# An antibody Fv against the helical face of a NifU C-terminal domain

The surface covered by this antibody was largely helical. One stretch of the target supplied a patch of mostly nonpolar side chains, and a second supplied a tyrosine among charged and polar neighbours. The target was a NIF system FeS cluster assembly NifU C-terminal domain-containing protein. All structures and binding outcomes here came from a structure prediction model, and none was measured in an experiment.

Target sequence: MKSRIIQSLEGIRPALQFDGGDVELVVVDEVEKSVTVRLRGACACCPGAQATLEYGVARAIRQAVPEIKEVKAVI

Starting Fv: VH: QVELVQSGAEVKKPGESLKISCKGSGYTFGLHAMGWVRQAPGKGLEWMGEIFIPISNTEYSPSFQGQVTISADKSISTAYLQWSSLKASDTAMYYCARISIKHVSFEYWGQGTLVTVSS VL: DIALTQPASVSGSPGQSITISCTGTSSNIRDYNWVSWYQQHPGKAPKLMIYEVSKRPSGVSNRFSGSKSGNTASLTISGLQAEDEADYYCSSYTRSSRQIVFGGGTKLTVL

Here is the predicted structure of the unmutated complex.
């Protein structure tokens, strides 16, 4: 599970970096089926962070690991 | 500067197949999402679906799921919209547009491809 | 229902301000900042005017502004000009259905 999530995040990092942002994996909770990431740079500002999380990061994670129920971000 | 150039107008008959294209330039094509938007004559804009090219992930509007195929070829910076069997109701203008993942907006638009399906 | 509802038409005189509404739900307007607005002149492709509820892309006149209150987003055009006569569409993303939705469009007439 964790290795597939790491690989999925590596797939989208160039797209985030193009916009001056990035993403970092913080924790995978295999019991709750949740993933916590940290958004960096331009992706971390309040209005844009939620779109990046839901439209970009969560899309990539759910494609790689469909059983994930929730994707969250921390500062 | 970002530019999206679409393939030319098409006149088709019902039951025929069609693949239209959208070529992106002035940016790194493989790092973005590309959406397709339909506009029937005298009607509004309808989101059909999109491809998030970095991971080849497609999402479709329920109204178009199973009726079209969205794809991309990074090697020639081109996205595609494709029908296996056209209907007269597919007569419309079709736009490609680059979607921002930061704010889910259609930042840049192609010029449109008019598809006319009639007997 | 994830629909975005716009008035079919609005009109105004040169120099006036007008507002076009876009009403949705908590899941596509109230709780998130994913509203964008597009201008479309006849026979032309749409153009992005407002993103993230209230932000303007480079090259868009500051006569165009966006806001939201509750489930309703608004596009305001101040100092109305003849070239503003066009169709205007709102759009937003609905997280629960993973859909992008356009409003039905509003025809702006400048008298």

Residues were numbered sequentially along each chain, without an antibody numbering scheme. Antibody residues carry the label heavy or light, and all others belong to the target.

At the start, heavy CDR-H1 lay against target P14, A15 and F18, while CDR-H2 reached from G11 and I12 across to Y55, R59, A60 and Q63. CDR-H3 also met Y55, and the light chain covered G48, Q50, A51, E54 and Y55. Each round made one change to the current lead, initially the starting Fv, and was judged against it.

## Heavy CDR-H2 and CDR-H3 along the target helices

Round 1 made the change heavy E50->F. The glutamate had formed a salt bridge with target R59 and a hydrogen bond with Y55, resting against both. The modelled interaction became far weaker. The variant could not be placed reliably on the target, so its contacts were unknown. Phenylalanine can make neither polar bond, and its bulk may also have been hard to accommodate.

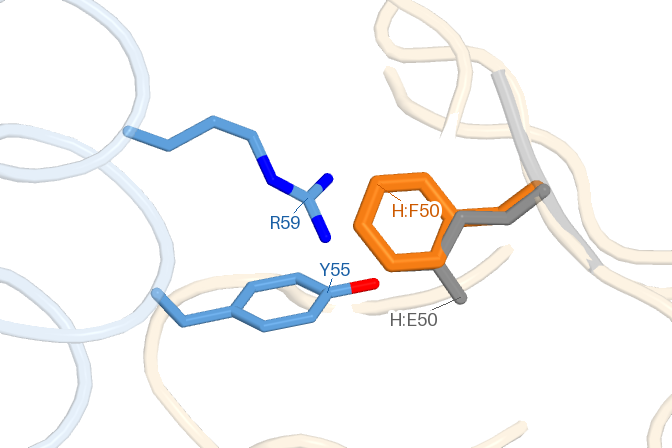
Heavy E50->F laid onto the earlier design's pose near target Y55 and R59, with the old side chain gray, the new one orange and target residues blue. Dashes in these pictures mark polar contacts in a single prediction; only those that persist from model to model count as bonds in the text.

In round 2, heavy N57->G removed an amide that had lain against target R59 and Q63 and hydrogen-bonded to each. The predicted effect was negative. Glycine only grazed Q63, and nearby heavy I55 lost both its contact with I12 and its backbone hydrogen bond to Q63. The asparagine probably helped seat this part of the loop, which a flexible glycine could have loosened.

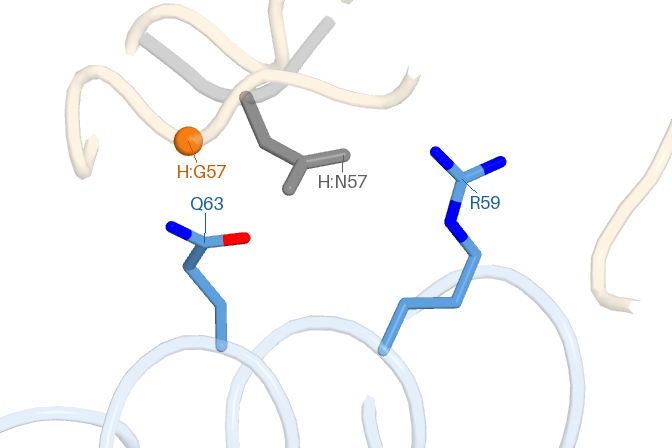
Heavy N57->G beside target R59 and Q63.

Heavy I55->Y followed in round 3. The isoleucine had fitted against target G11, I12 and A60, with a backbone hydrogen bond to Q63. This variant was expected to be a much weaker binder, and no dependable bound arrangement emerged. A plausible reading was that the space beside the small G11 and A60 could not take a long aromatic side chain.

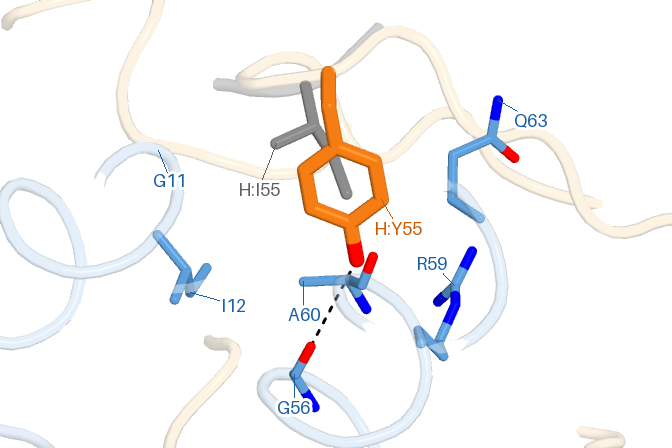
Heavy I55->Y among target G11, I12, G56, R59, A60 and Q63.

Round 4 tested heavy I101->S, at a CDR-H3 residue that had leaned on target Y55. The modelled interaction got weaker. Serine still touched Y55, although heavy N57 no longer packed against R59. The contacts explained this only partly, but a small hydroxyl side chain would offer the ring less nonpolar surface than isoleucine did.

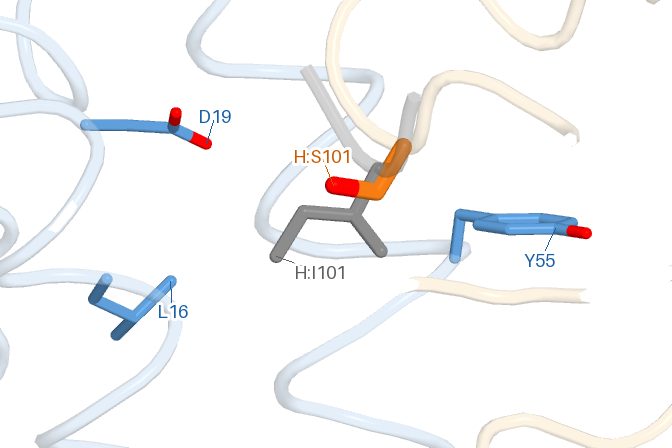
Heavy I101->S with target L16, D19 and Y55.

In round 5, heavy F52->Y added a hydroxyl to a ring that had contacted target I12 and R59. Predicted binding stayed about the same. Tyrosine kept the I12 contact and lost the one with R59, suggesting that either ring could serve. The starting Fv remained the current lead.

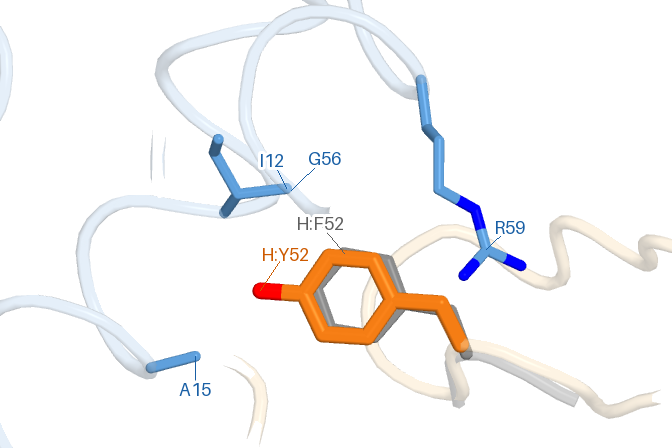
Heavy F52->Y near target I12, A15, G56 and R59.

## Heavy CDR-H1 near target F18

Round 6 introduced heavy T28->P, where the threonine had made no consistent contact with the target. The predicted effect was large and positive. Proline settled against target F18, and heavy F52 gained a contact with A15. Proline rings pack well on aromatic faces, and the restricted backbone may also have steadied the loop. This variant became the current lead.

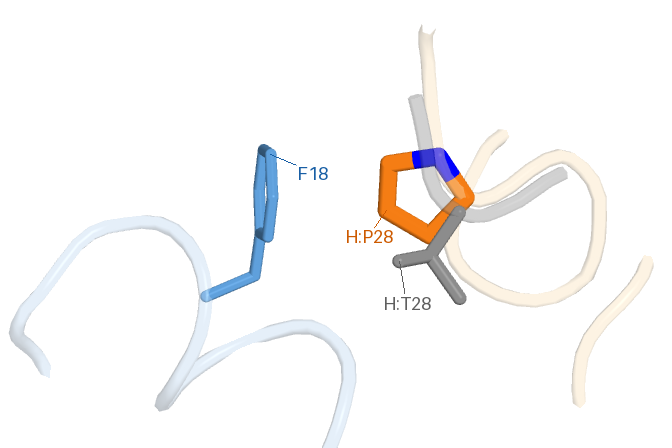
Heavy T28->P next to target F18.

## Around target E54, Y55 and R59

Round 7 tried heavy E50->N, replacing the glutamate that bonded to target Y55 and R59 with a shorter, neutral amide. The result was expected to be a weaker binder. Asparagine preserved the hydrogen bond to Y55 but gave up the salt bridge and the packing on both residues. Heavy E59 paired with R59 instead, and heavy F52 traded its A15 contact for one with R59. That rearrangement apparently did not compensate. Together with round 1, it pointed to a preference for the charge and reach of glutamate.

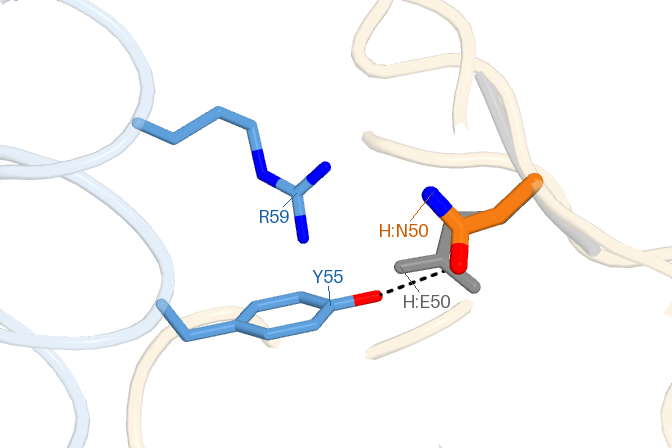
Heavy E50->N facing target Y55 and R59.

Light R95->K, in round 8, altered an arginine that had rested on target E54 and formed a salt bridge with it. The modelled interaction was essentially unchanged. Lysine made the same contacts, so either positive side chain seemed adequate. The current lead kept arginine.

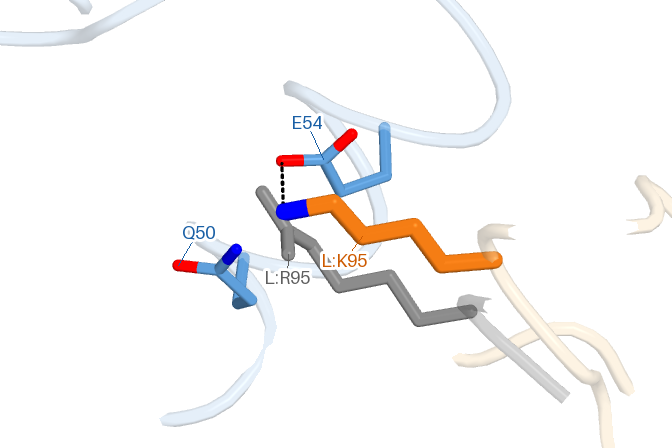
Light R95->K with target Q50 and E54.

Round 9 made heavy T58->S at a residue that had only brushed target R59. The predicted effect was neutral, and the change was not kept. Serine was equally peripheral, so the missing methyl group probably had little role at the interface.

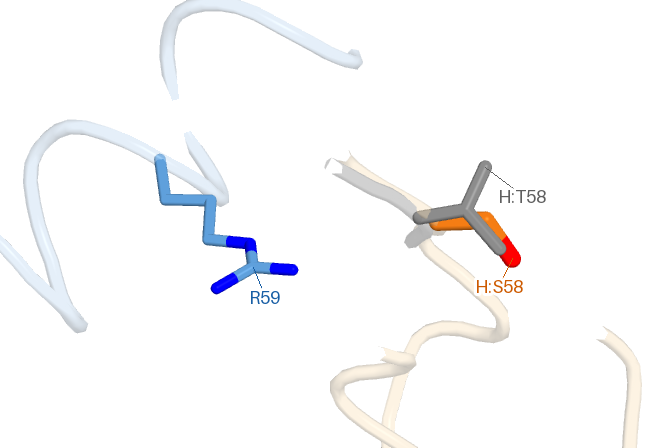
Heavy T58->S near target R59.

In round 10, heavy V104->I lengthened a CDR-H3 side chain that had sat against target Y55. The modelled interaction grew stronger. Isoleucine held on to Y55 and also reached A51, likely filling a small nonpolar gap while preserving the branched shape of valine. The change joined heavy P28 in the current lead.

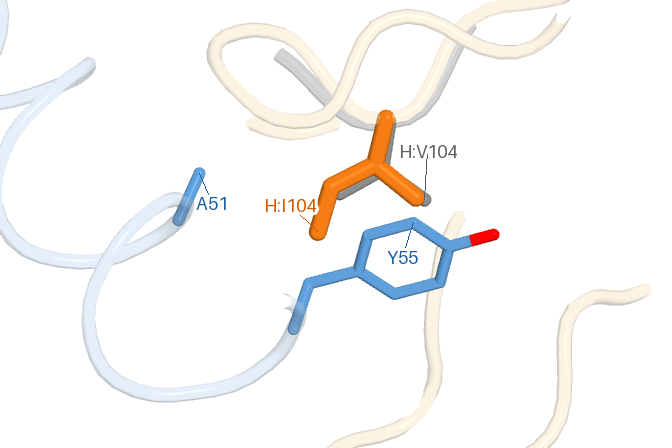
Heavy V104->I beside target A51 and Y55.

Round 11 repeated light R95->K on this new background, where the arginine still paired with target E54. Again, predicted binding hardly moved. Lysine retained the packing and the salt bridge. Elsewhere, heavy N57 lost its hydrogen bond to R59 and light R98 lost its packing against R62, with no evident cost. Arginine stayed.

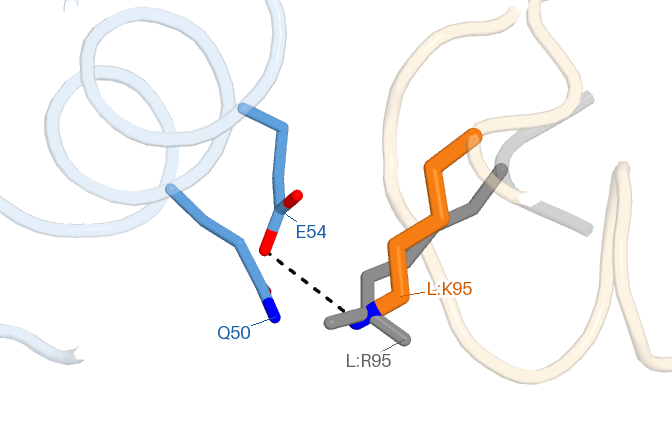
Light R95->K shown against target Q50 and E54.

## The rim of the site, from target F18 to Q63

Heavy S56->T was the change in round 12, at a serine that had made only glancing contact with target Q63. The variant was expected to bind about as well as the current lead and was set aside. Threonine engaged Q63 no further, and heavy E50 ceased to pack against R59. The added methyl seemed to have nothing to rest on.

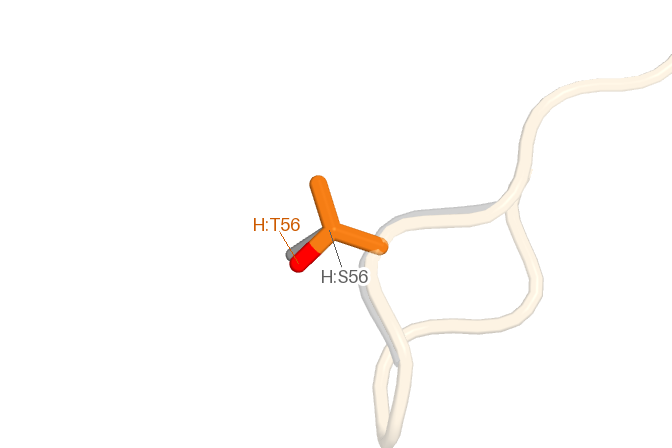
Heavy S56->T, with no target residue near enough to be drawn.

Round 13 exchanged isomers through heavy L31->I. Leucine had covered target P14, A15 and F18. No appreciable difference in binding was predicted. Isoleucine covered the same residues, which suggested that this nonpolar patch was indifferent to where the side chain branched. Leucine was retained.

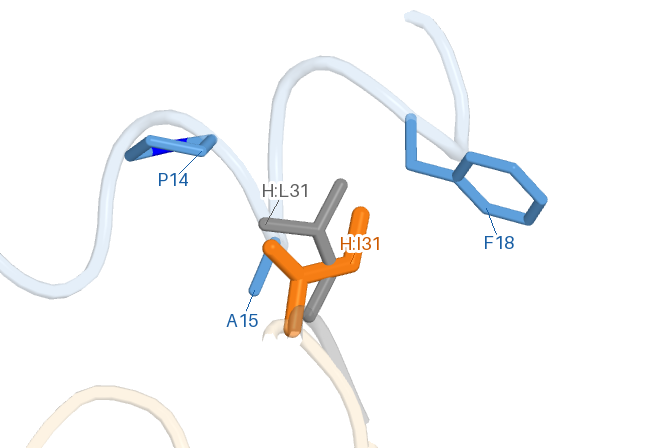
Heavy L31->I over target P14, A15 and F18.

In round 14, heavy I55->S replaced the isoleucine that contacted target G11, I12 and A60 and bonded through its backbone to Q63. The modelled interaction weakened sharply. Serine kept only the contact with A60. It was probably too small and too polar to span the nonpolar surface between the two helical stretches.

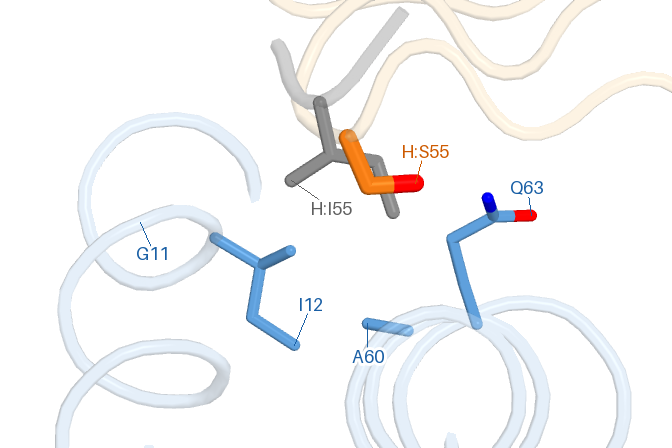
Heavy I55->S with target G11, I12, A60 and Q63.

Round 15 tested heavy K102->R. In the current lead, the lysine skimmed target D19, A42, C43, P47, G48, A51 and T52. The predicted effect was negligible. Arginine lay against D19 and hydrogen-bonded to its backbone, but a new polar bond may only repay the cost of shedding water and ordering a long side chain. Lysine remained in place.

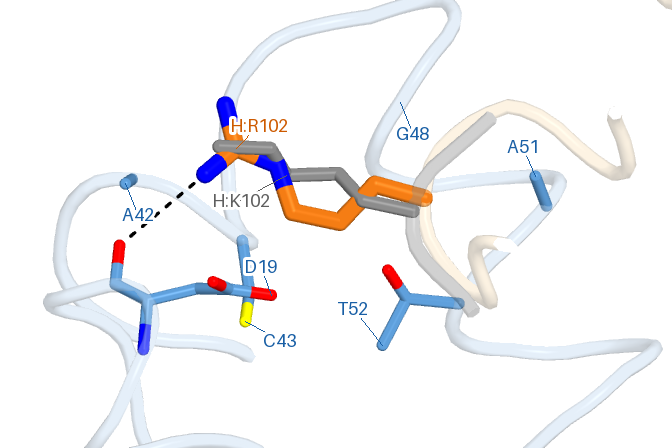
Heavy K102->R among target D19, A42, C43, G48, A51 and T52.

Light R98->Y came in round 16. The arginine had rested against target R62, bringing two positive charges together. Modelled binding was about level with the current lead, which stood. Tyrosine kept the contact without the like charge, so any repulsion had probably been mild, perhaps screened by solvent.

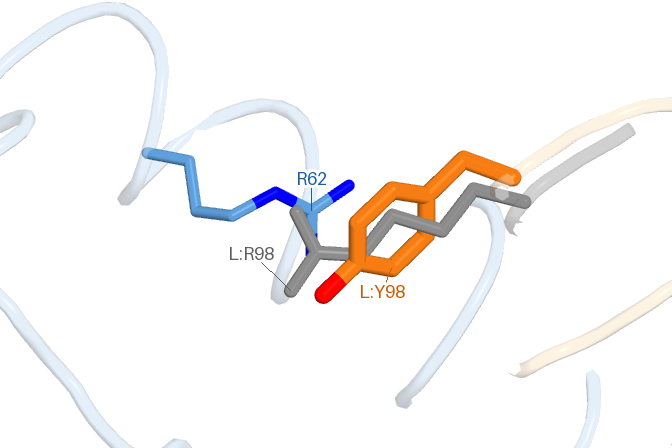
Light R98->Y alongside target R62.

Round 17 made heavy I55->N, placing an amide of similar size where isoleucine had touched target G11, I12 and A60 and made its backbone bond to Q63. The predicted effect was negative. Asparagine kept that bond and added another hydrogen bond to Q63, but the nonpolar contacts disappeared. The bonds to Q63 may explain why the loss was milder than with serine. Across tyrosine, serine and asparagine, the position appeared to need both moderate size and hydrophobic character.

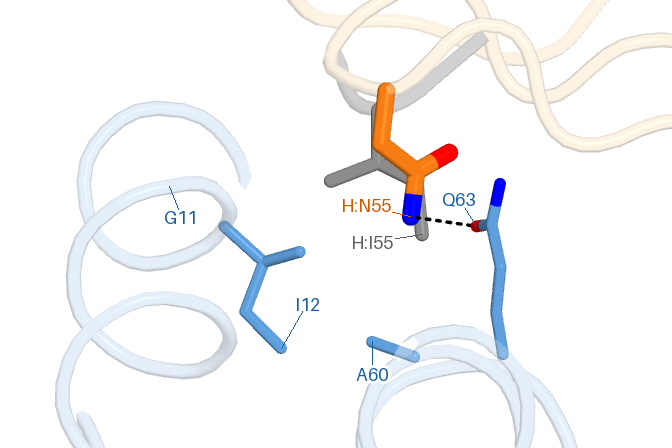
Heavy I55->N near target G11, I12, A60 and Q63.

## Heavy CDR-H1 beside target Y55

In round 18, heavy A33->V enlarged a residue that had scarcely reached target Y55. The variant was expected to be a stronger binder. Valine itself still made only marginal contact with Y55. However, heavy F52 gained packing on G56 and heavy I55 on Q63, while heavy I101 lost its contact with Y55. The benefit was therefore likely indirect, with the extra bulk adjusting how neighbouring loops sat. The change was carried forward.

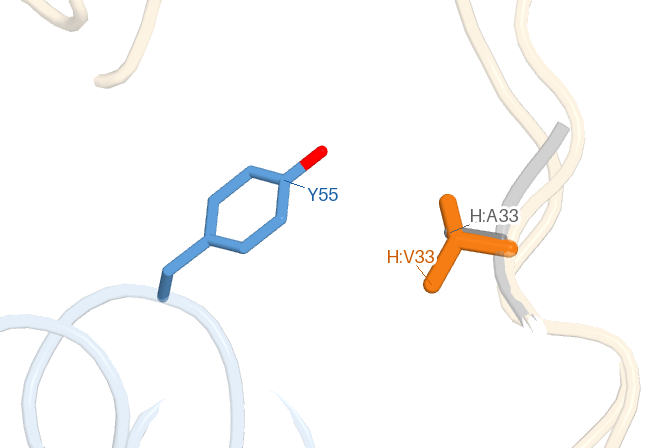
Heavy A33->V next to target Y55.

## The whole interface

The best design overall combined heavy T28->P, heavy A33->V and heavy V104->I. It was predicted to be a far stronger binder than the starting Fv, and its interface was modelled with confidence.

Final Fv: VH: QVELVQSGAEVKKPGESLKISCKGSGYPFGLHVMGWVRQAPGKGLEWMGEIFIPISNTEYSPSFQGQVTISADKSISTAYLQWSSLKASDTAMYYCARISIKHISFEYWGQGTLVTVSS VL: DIALTQPASVSGSPGQSITISCTGTSSNIRDYNWVSWYQQHPGKAPKLMIYEVSKRPSGVSNRFSGSKSGNTASLTISGLQAEDEADYYCSSYTRSSRQIVFGGGTKLTVL

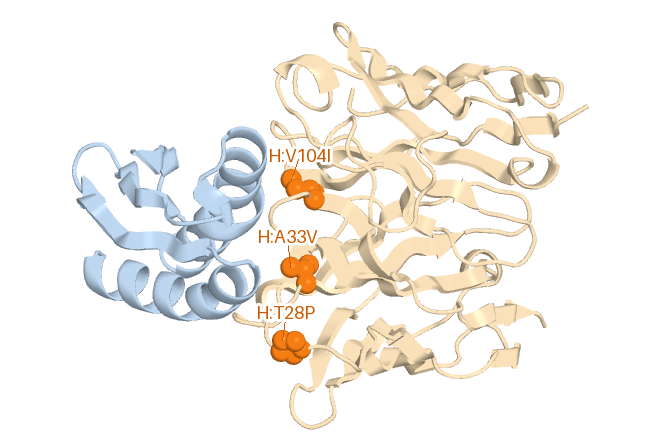
The final complex, with the target pale blue, the binder pale orange and the side chains that differ from the start as orange spheres.

## What this target wanted from a binder

The predictions favored a mostly hydrophobic surround for target Y55, supplied in the final design by heavy I99, heavy I104, light Y93 and light I100. Isoleucine was preferred to valine at heavy 104, where it also reached A51, and to serine at heavy 101. Valine was preferred to alanine at heavy 33, despite little direct contact. Heavy 50 was best served by glutamate, which linked Y55 and R59 through a hydrogen bond and a salt bridge.

On the patch around target F18, the models favored proline at heavy 28 and accepted leucine or isoleucine at heavy 31. Between the helical stretches, they favored isoleucine at heavy 55, with either phenylalanine or tyrosine at heavy 52 and asparagine at heavy 57. Arginine and lysine at light 95 paired equally well with target E54.

The changes to avoid, by these predictions, were neutral replacements for heavy E50, bulky aromatic or polar residues at heavy 55, glycine at heavy 57 and serine at heavy 101. At the rim, conservative swaps, an added hydrogen bond and the removal of a like charge left predicted binding about where it was. The predicted gains came from modest nonpolar changes that left the central salt bridge intact.